Target, a heat shock protein from Gammaproteobacteria (possibly a single domain of it): MKEKPAVEVRLDKWLWAARFYKTRALAREMIEGGKVHYNGQRSKPSKIVELNATLTLRQGNDERTVIVKAITEQRRPPARQPCCMKRLRKV

Starting design, a 68-residue minibinder: QSYRERFRQPGNYTPDDFEDGVMIARRKGKTTPRAIWLANRDEVRDMGAKISEAEFARYVEAYLRENQ

Backbone model:
Amino acid sequence: MKEKPAVEVRLDKWLWAARFYKTRALAREMIEGGKVHYNGQRSKPSKIVELNATLTLRQGNDERTVIVKAITEQRRPPARQPCCMKRLRKV
Amino acid sequence: QSYRERFRQPGNYTPDDFEDGVMIARRKGKTTPRAIWLANRDEVRDMGAKISEAEFARYVEAYLRENQ
């Protein structure tokens, strides 16, 4: 048996909710295009995000590695939101 | 432009979400409003929008007219 019945959030929705991409469609596009790796592997937009997973995100010429520290709920469009992740510096 | 000012949906679905969804679908060869709707329908609903297929199609037509 696994864990607690936590809220399950797809990777595309999580990336949008955490504000890495401005729209969910863009997040899906980046995942399908190989710009997002989940624990070092290419993934699908439908992957359910797990706590402490490591995401590698390519945005233009930048690459960022982040660790999931909270499962982000669906949100209204806010002006700014500090985060539900811990950013690891990379290049 | 004018359609963005009239775009009001509950939930987290904004004109930016709509436009990216349309542009991405078109890039994948979905060119009719119905094809674009089908490519976006699940996300639109999951994001909390209360938009019908017919309303979506009208927004698609307005977007294409204003961005041609």
């Amino acid at each position: 048996m696994k864990e607690k019945p936590a809220v399950e959030v797809r990777l595309d929705k999580w990336l949008w909710a955490a504000r890495f991409y401005k729209t969910r469609a863009l997040a899906r596009e980046m995942i399908e295009g190989g710009k997002v790796h989940y624990n070092g592997q290419r993934s699908k937009p439908s992957k359910i995000v797990e706590l402490n997973a490591t995401l590698t995100l390519r945005q233009g010429n930048d690459e960022r590695t982040v660790i999931v520290k909270a499962i982000t709920e669906q949100r209204r469009p806010p002006a700014r939101q500090p985060c539900c992740m811990k950013r690891l510096r990379k290049v | 432009q004018s359609y963005r000012e009239r775009f009001r949906q509950p939930g987290n679905y904004t004109p930016d979400d709509f436009e990216d969804g349309v542009m991405i679908a078109r890039r994948k060869g979905k060119t009719t409003p119905r094809a674009i709707w089908l490519a976006n329908r699940d996300e639109v609903r999951d994001m909390g929008a209360k938009i019908s297929e017919a309303e979506f199609a009208r927004y698609v037509e307005a977007y294409l007219r204003e961005n041609q």

The site is mostly helical. It takes in target Asp12, Lys13 and Trp16, the loop residue Thr23, and a stretch carrying Arg24, Ala25, Leu26, Arg28, Glu29 and Glu32. The binder faces it with helices 2 and 3 and a loop. Every structure and outcome here reflects how a prediction model sees the interface, and none comes from an experiment.

Each variant is made from the baseline, the best design so far, and compared with it. The starting design is the first baseline.

With p.Ile24His, in binder helix 2, predicted affinity falls sharply. The isoleucine rests against target Ala25 and Glu29, whereas the histidine variant cannot be placed reliably on the target. A polar ring may fit this spot poorly in the starting design, though there are no new contacts to confirm that.

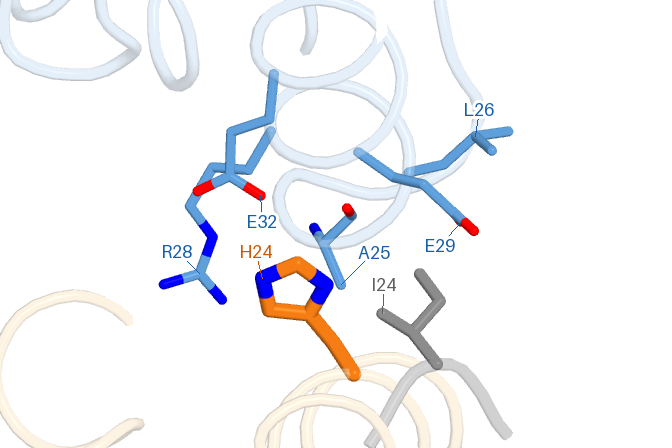
Close-up of p.Ile24His, with the old side chain in gray, the new one in orange, and target Ala25, Leu26, Arg28, Glu29 and Glu32 in blue. The close-ups each come from a single predicted structure, whose polar contacts are dashed; the text goes by what most predictions agree on, which may be fewer bonds.

The helix 3 edit p.Glu43Thr brings computed binding down. Binder Glu43 lies against target Arg24 and Ala25 and forms a salt bridge with Arg28. With threonine the binding mode is uncertain; this short, uncharged residue probably supplies neither the reach nor the charge pairing.

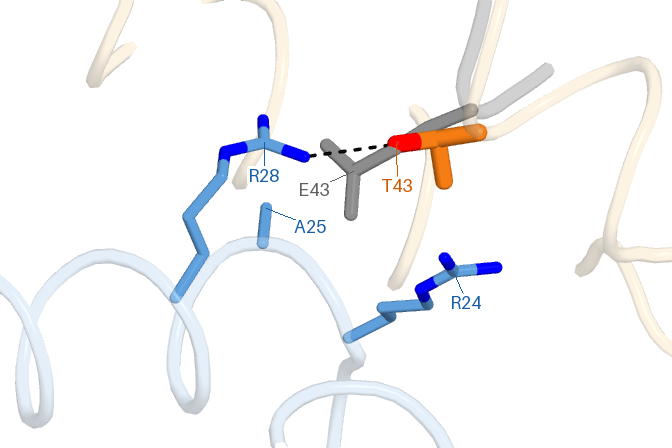
The edit p.Glu43Thr beside target Arg24, Ala25 and Arg28.

After p.Arg27Met, in helix 2, predicted affinity falls a long way. The binder's arginine pairs with target Glu29, and the variant yields no dependable complex. Methionine keeps much of the length but none of the charge, which suggests that the salt bridge is what matters.

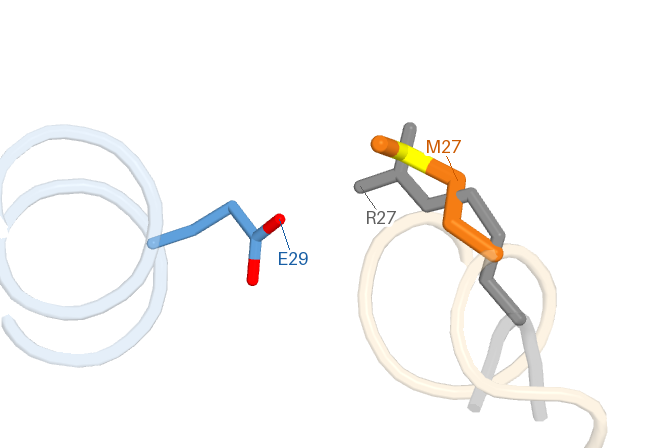
The edit p.Arg27Met beside target Glu29.

For p.Asn40Glu/p.Glu43Met, both in helix 3, computed binding goes up greatly, and this variant becomes the baseline. Binder Asn40 has no consistent partner, while Glu40 takes over the salt bridge to target Arg28 from position 43. Met43 continues to cover target Arg24 and Ala25, now with a nonpolar side chain that plausibly suits the arginine's carbon stem and the alanine's methyl group. Elsewhere, binder Asp17 gains a hydrogen bond to the backbone of target Arg24. This comparison alone cannot divide the credit between the edits.

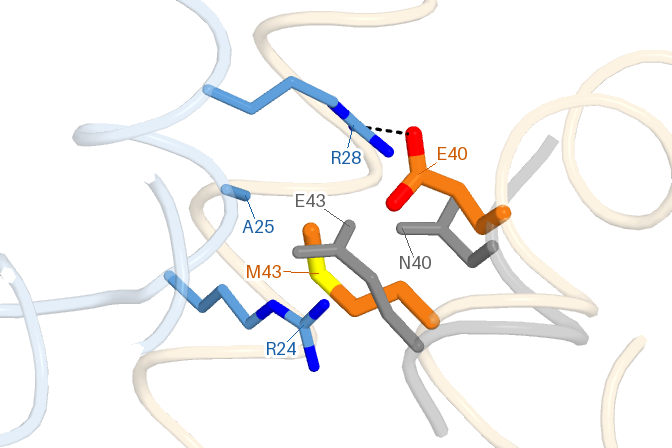
The edits p.Asn40Glu/p.Glu43Met with target Arg24, Ala25 and Arg28.

In helix 1, p.Tyr3Glu makes predicted affinity fall. Neither the tyrosine nor the glutamate touches the target consistently, so the contacts do not explain the loss.

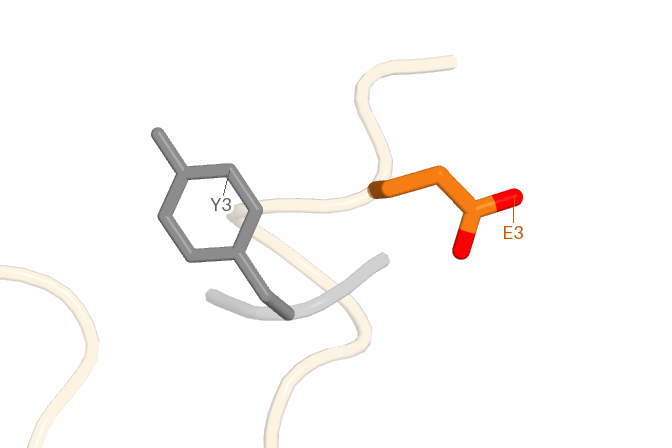
The edit p.Tyr3Glu, with the old binder overlaid on the new pose and no target residue near enough to draw.

With p.Asp46Glu, in helix 3, computed binding goes down steeply. Glutamate forms salt bridges with target Lys13 and Arg24 just as aspartate does, but binder Asp17 loses its contact with target Thr23. One reading is that accommodating the extra methylene shifts the binder, at a cost to another part of the interface.

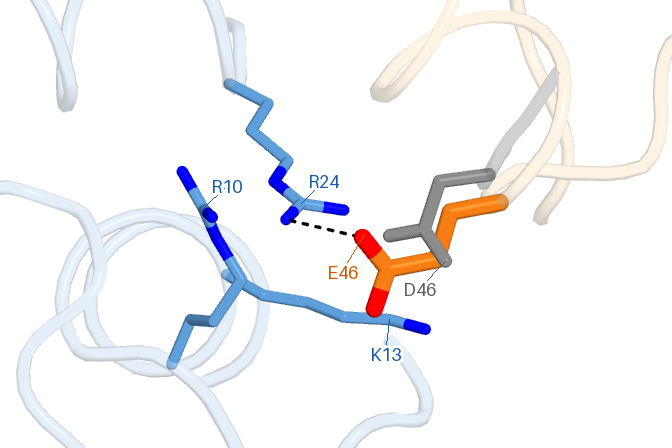
The edit p.Asp46Glu among target Arg10, Lys13 and Arg24.

The variant p.Asp17Pro/p.Ala39Leu shows a large fall in predicted affinity. In the baseline, Asp17 in binder helix 2 touches target Thr23 and bonds to the Arg24 backbone, while Ala39 in helix 3 only grazes target Arg28. The variant's position on the target is unresolved. Proline has no polar side chain for hydrogen bonding and leucine adds bulk, so either edit could be responsible.

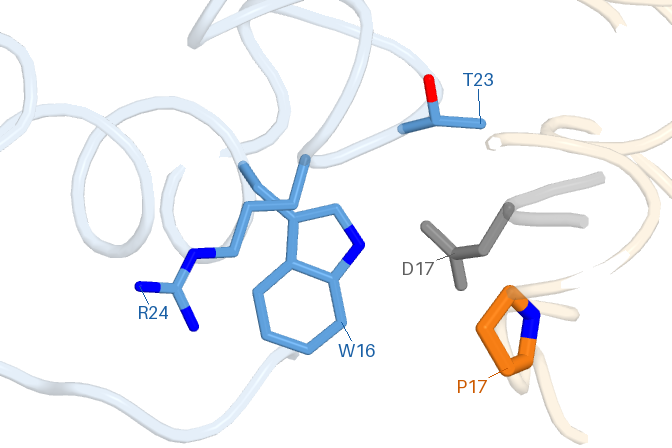
The edit p.Asp17Pro, overlaid on the earlier design's pose, with target Trp16, Thr23 and Arg24.

With p.Asp17Asn, predicted affinity rises, and the edit joins the baseline. Binder Asn17 stays against target Thr23 and hydrogen-bonds to the backbone of Ala25 as well as that of Arg24. An amide of nearly the same size as the acid seems to fit the exposed backbone at the start of this target helix better, with no need for a charge.

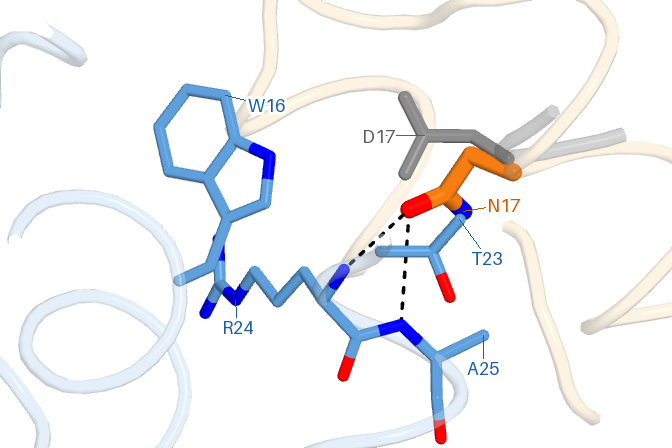
The edit p.Asp17Asn near target Trp16, Thr23, Arg24 and Ala25.

The edit p.Ile24Leu sends computed binding far down. The binder's isoleucine sits against target Ala25 and Glu29, and leucine leaves the complex poorly defined. Since the residues match in size and are both hydrophobic, side-chain shape is the likely difference.

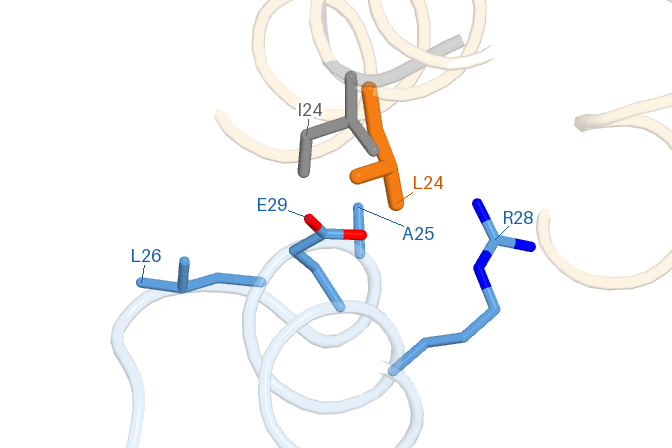
The edit p.Ile24Leu, superposed on the earlier design's pose, with target Ala25, Leu26, Arg28 and Glu29.

For p.Asp20Glu, in helix 2, predicted affinity falls heavily. Binder Asp20 both touches target Thr23 and hydrogen-bonds to it, whereas Glu20 remains in contact but loses the bond. The longer side chain probably carries its carboxylate past the position that the bond requires.

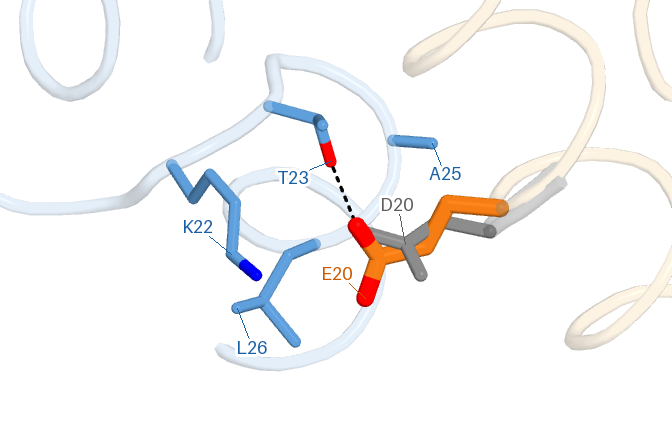
The edit p.Asp20Glu next to target Lys22, Thr23, Ala25 and Leu26.

Combining p.Glu40Lys/p.Asp46Ser makes computed binding go down sharply. In the baseline, binder Glu40 pairs with target Arg28, and Asp46 pairs with target Lys13 and Arg24, with a backbone hydrogen bond to Lys13 besides. No trustworthy arrangement emerges for the variant. Lysine puts a positive charge near an arginine and serine cannot form salt bridges, but their effects are not separated here.

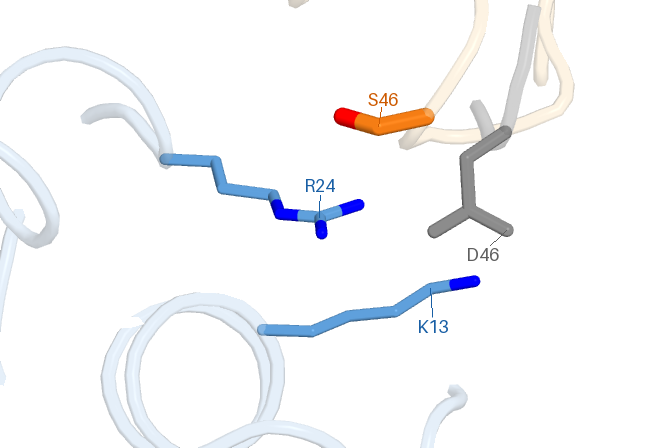
The edit p.Asp46Ser, overlaid on the earlier design's pose, with target Lys13 and Arg24.

With p.Ile24Asn/p.Glu40Gln, there is a steep fall in predicted affinity. The edits replace the nonpolar side chain facing target Ala25 and Glu29 and remove the charge facing target Arg28. The model cannot settle where this variant sits, and the loss cannot be assigned to either edit alone.

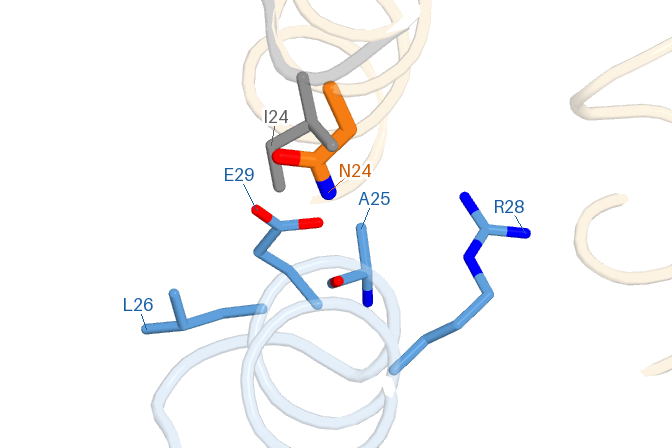
The edit p.Ile24Asn, placed on the earlier design's pose, with target Ala25, Leu26, Arg28 and Glu29.

The helix 2 edit p.Lys28His leaves computed binding about level, and the baseline keeps its lysine. Salt bridges from binder Lys28 to target Glu29 and Glu32 give way to a hydrogen bond from histidine to Glu29. A polar contact appears to be enough at this position.

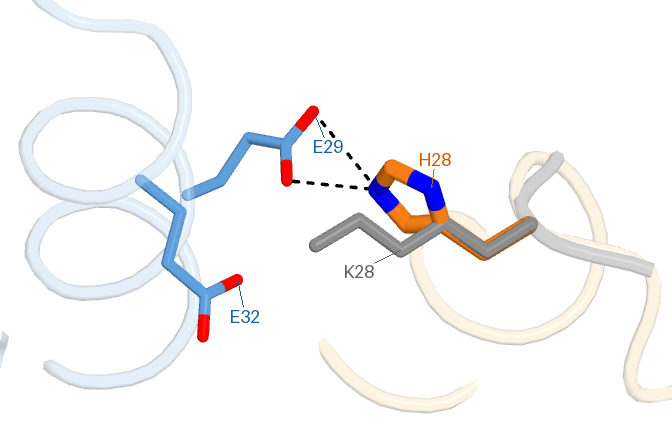
The edit p.Lys28His facing target Glu29 and Glu32.

After p.Glu40Asn, which restores the starting residue, predicted affinity is essentially unchanged, and Glu40 stays in the baseline. The salt bridge to target Arg28 dwindles to a glancing contact, so it seems dispensable in this setting. That points to binder Met43 as the main source of the earlier gain from p.Asn40Glu/p.Glu43Met.

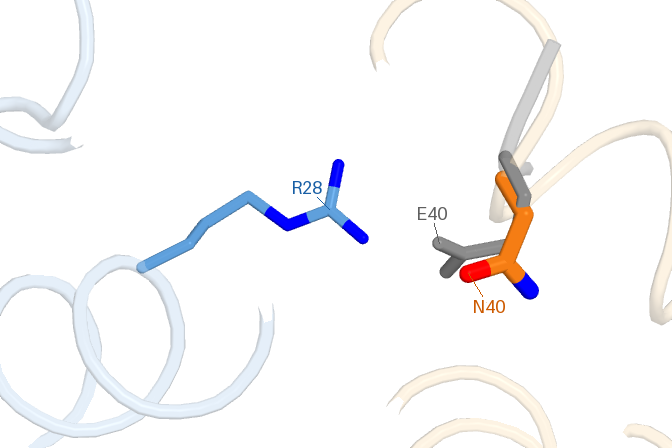
The edit p.Glu40Asn beside target Arg28.

With p.Asp16Ile, in helix 2, computed binding goes down by a wide margin. Binder Asp16 lies against target Lys22, and the isoleucine variant has no well-determined placement. An acid may suit the neighboring lysine better than a hydrophobic group does, and aspartate also tends to stabilize the beginning of a helix.

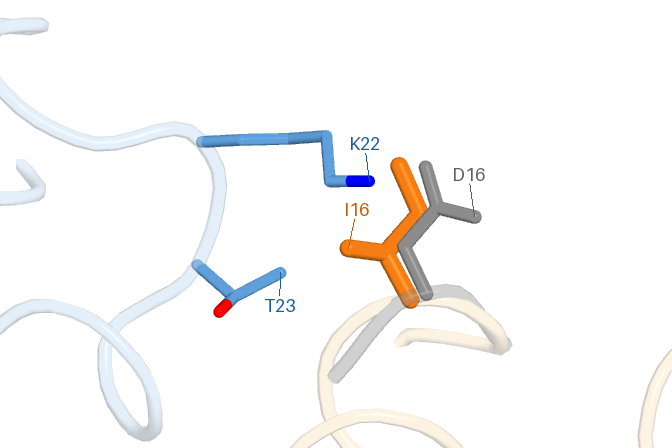
The edit p.Asp16Ile, superposed on the earlier design's pose, with target Lys22 and Thr23.

The edit p.Glu40Arg produces a large fall in predicted affinity. It replaces the acid paired with target Arg28 by another arginine, and the modelled complex becomes unreliable. Because neutral asparagine is tolerated here, charge repulsion or added bulk is a better explanation than the lost salt bridge.

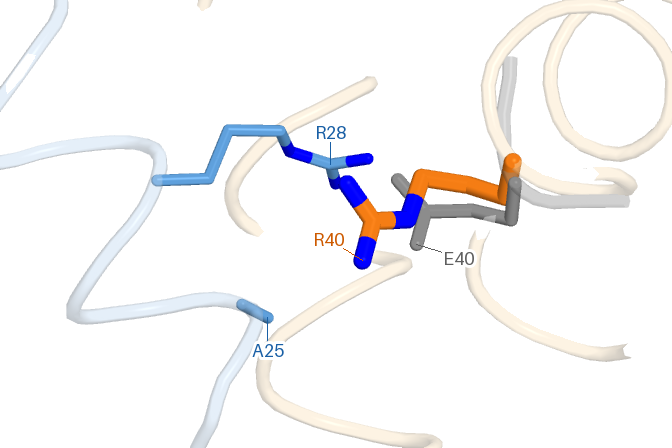
The edit p.Glu40Arg, overlaid on the earlier design's pose, with target Ala25 and Arg28.

For p.Met43Gln, computed binding goes far down. In this baseline, binder Met43 nestles against target Arg24, Ala25 and Arg28; with glutamine, no clear binding mode is found. Glutamine has a similar length but a polar tip, which supports the idea that this patch prefers a nonpolar partner.

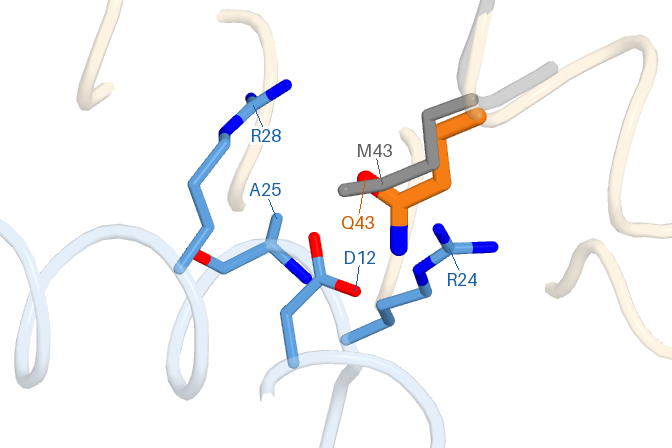
The edit p.Met43Gln, placed on the earlier design's pose, with target Asp12, Arg24, Ala25 and Arg28.

With p.Asp20His, predicted affinity falls steeply. The binder gives up the aspartate that hydrogen-bonds to target Thr23, and its placement becomes uncertain. Taken with the glutamate variant, this suggests that the spot calls for a short hydrogen-bond acceptor.

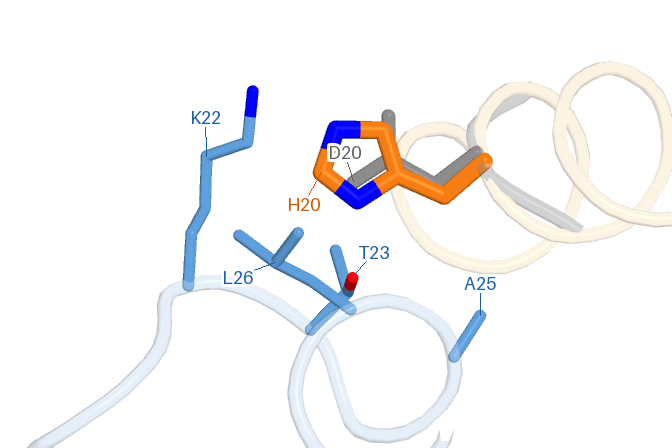
The edit p.Asp20His, superposed on the earlier design's pose, with target Lys22, Thr23, Ala25 and Leu26.

With p.Ile24His, made on the current baseline, computed binding goes up, and the edit is kept. Where isoleucine rests on target Ala25 and Glu29, histidine lies against Arg28 and Glu29 and hydrogen-bonds to Arg28 and Glu32. These bonds apparently outweigh the loss of binder Lys28's salt bridge to target Glu29 and of the backbone hydrogen bond between binder Asp46 and target Lys13. The same edit is strongly unfavorable in the starting design, which lacks Asn17, Glu40 and Met43. Those residues may steady the complex or reposition target Arg28 so that the ring can use its polar atoms.

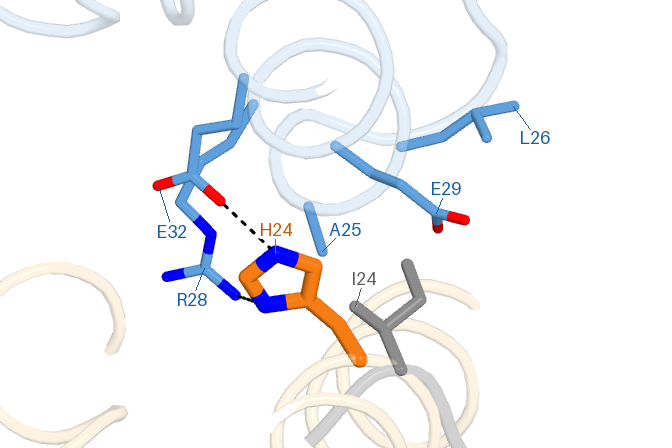
The edit p.Ile24His among target Ala25, Leu26, Arg28, Glu29 and Glu32.

The best design overall is p.Asp17Asn/p.Ile24His/p.Asn40Glu/p.Glu43Met. Its predicted affinity is far above that of the starting design, and its interface is modelled with confidence.

Final sequence: QSYRERFRQPGNYTPDNFEDGVMHARRKGKTTPRAIWLAERDMVRDMGAKISEAEFARYVEAYLRENQ

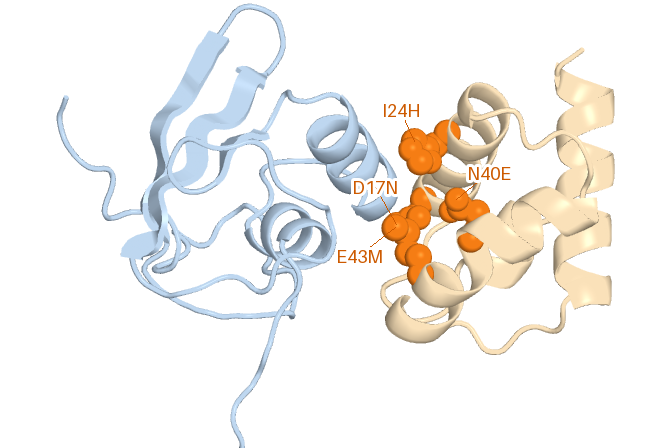
The whole final complex, with the target in pale blue, the binder in pale orange, and side chains that differ from the start as orange spheres.

Against this target, the predictions favor a long nonpolar side chain surrounded by closely fitted polar ones. In binder helix 3, Met43 covers target Arg24, Ala25 and Arg28, and the short acid Asp46 pairs with target Lys13 and Arg24. Binder position 40 can be glutamate or asparagine. Binder Met47 lies against target Trp16 and Arg24, and binder Asn12 against Trp16, though neither position is tested by an edit.

In binder helix 2, the predictions favor short polar residues around target Thr23: Asp16 nearby, Asn17 bonding to the backbone of target Arg24, and Asp20 bonding to the threonine itself. Farther along, target Glu29 is best met by the positive charge of binder Arg27, while position 28 accepts lysine or histidine. At binder position 24, histidine reaching target Arg28 and Glu32 is preferred once the other retained edits are present, and isoleucine is preferred in the starting design.

The changes to avoid, as computed, are lengthening the binder's acids at 20 or 46, histidine at 20, threonine or glutamine at 43, a positive charge at 40, leucine at 24, hydrophobic replacements at 16 or 27, and, for reasons the contacts do not reveal, glutamate at 3.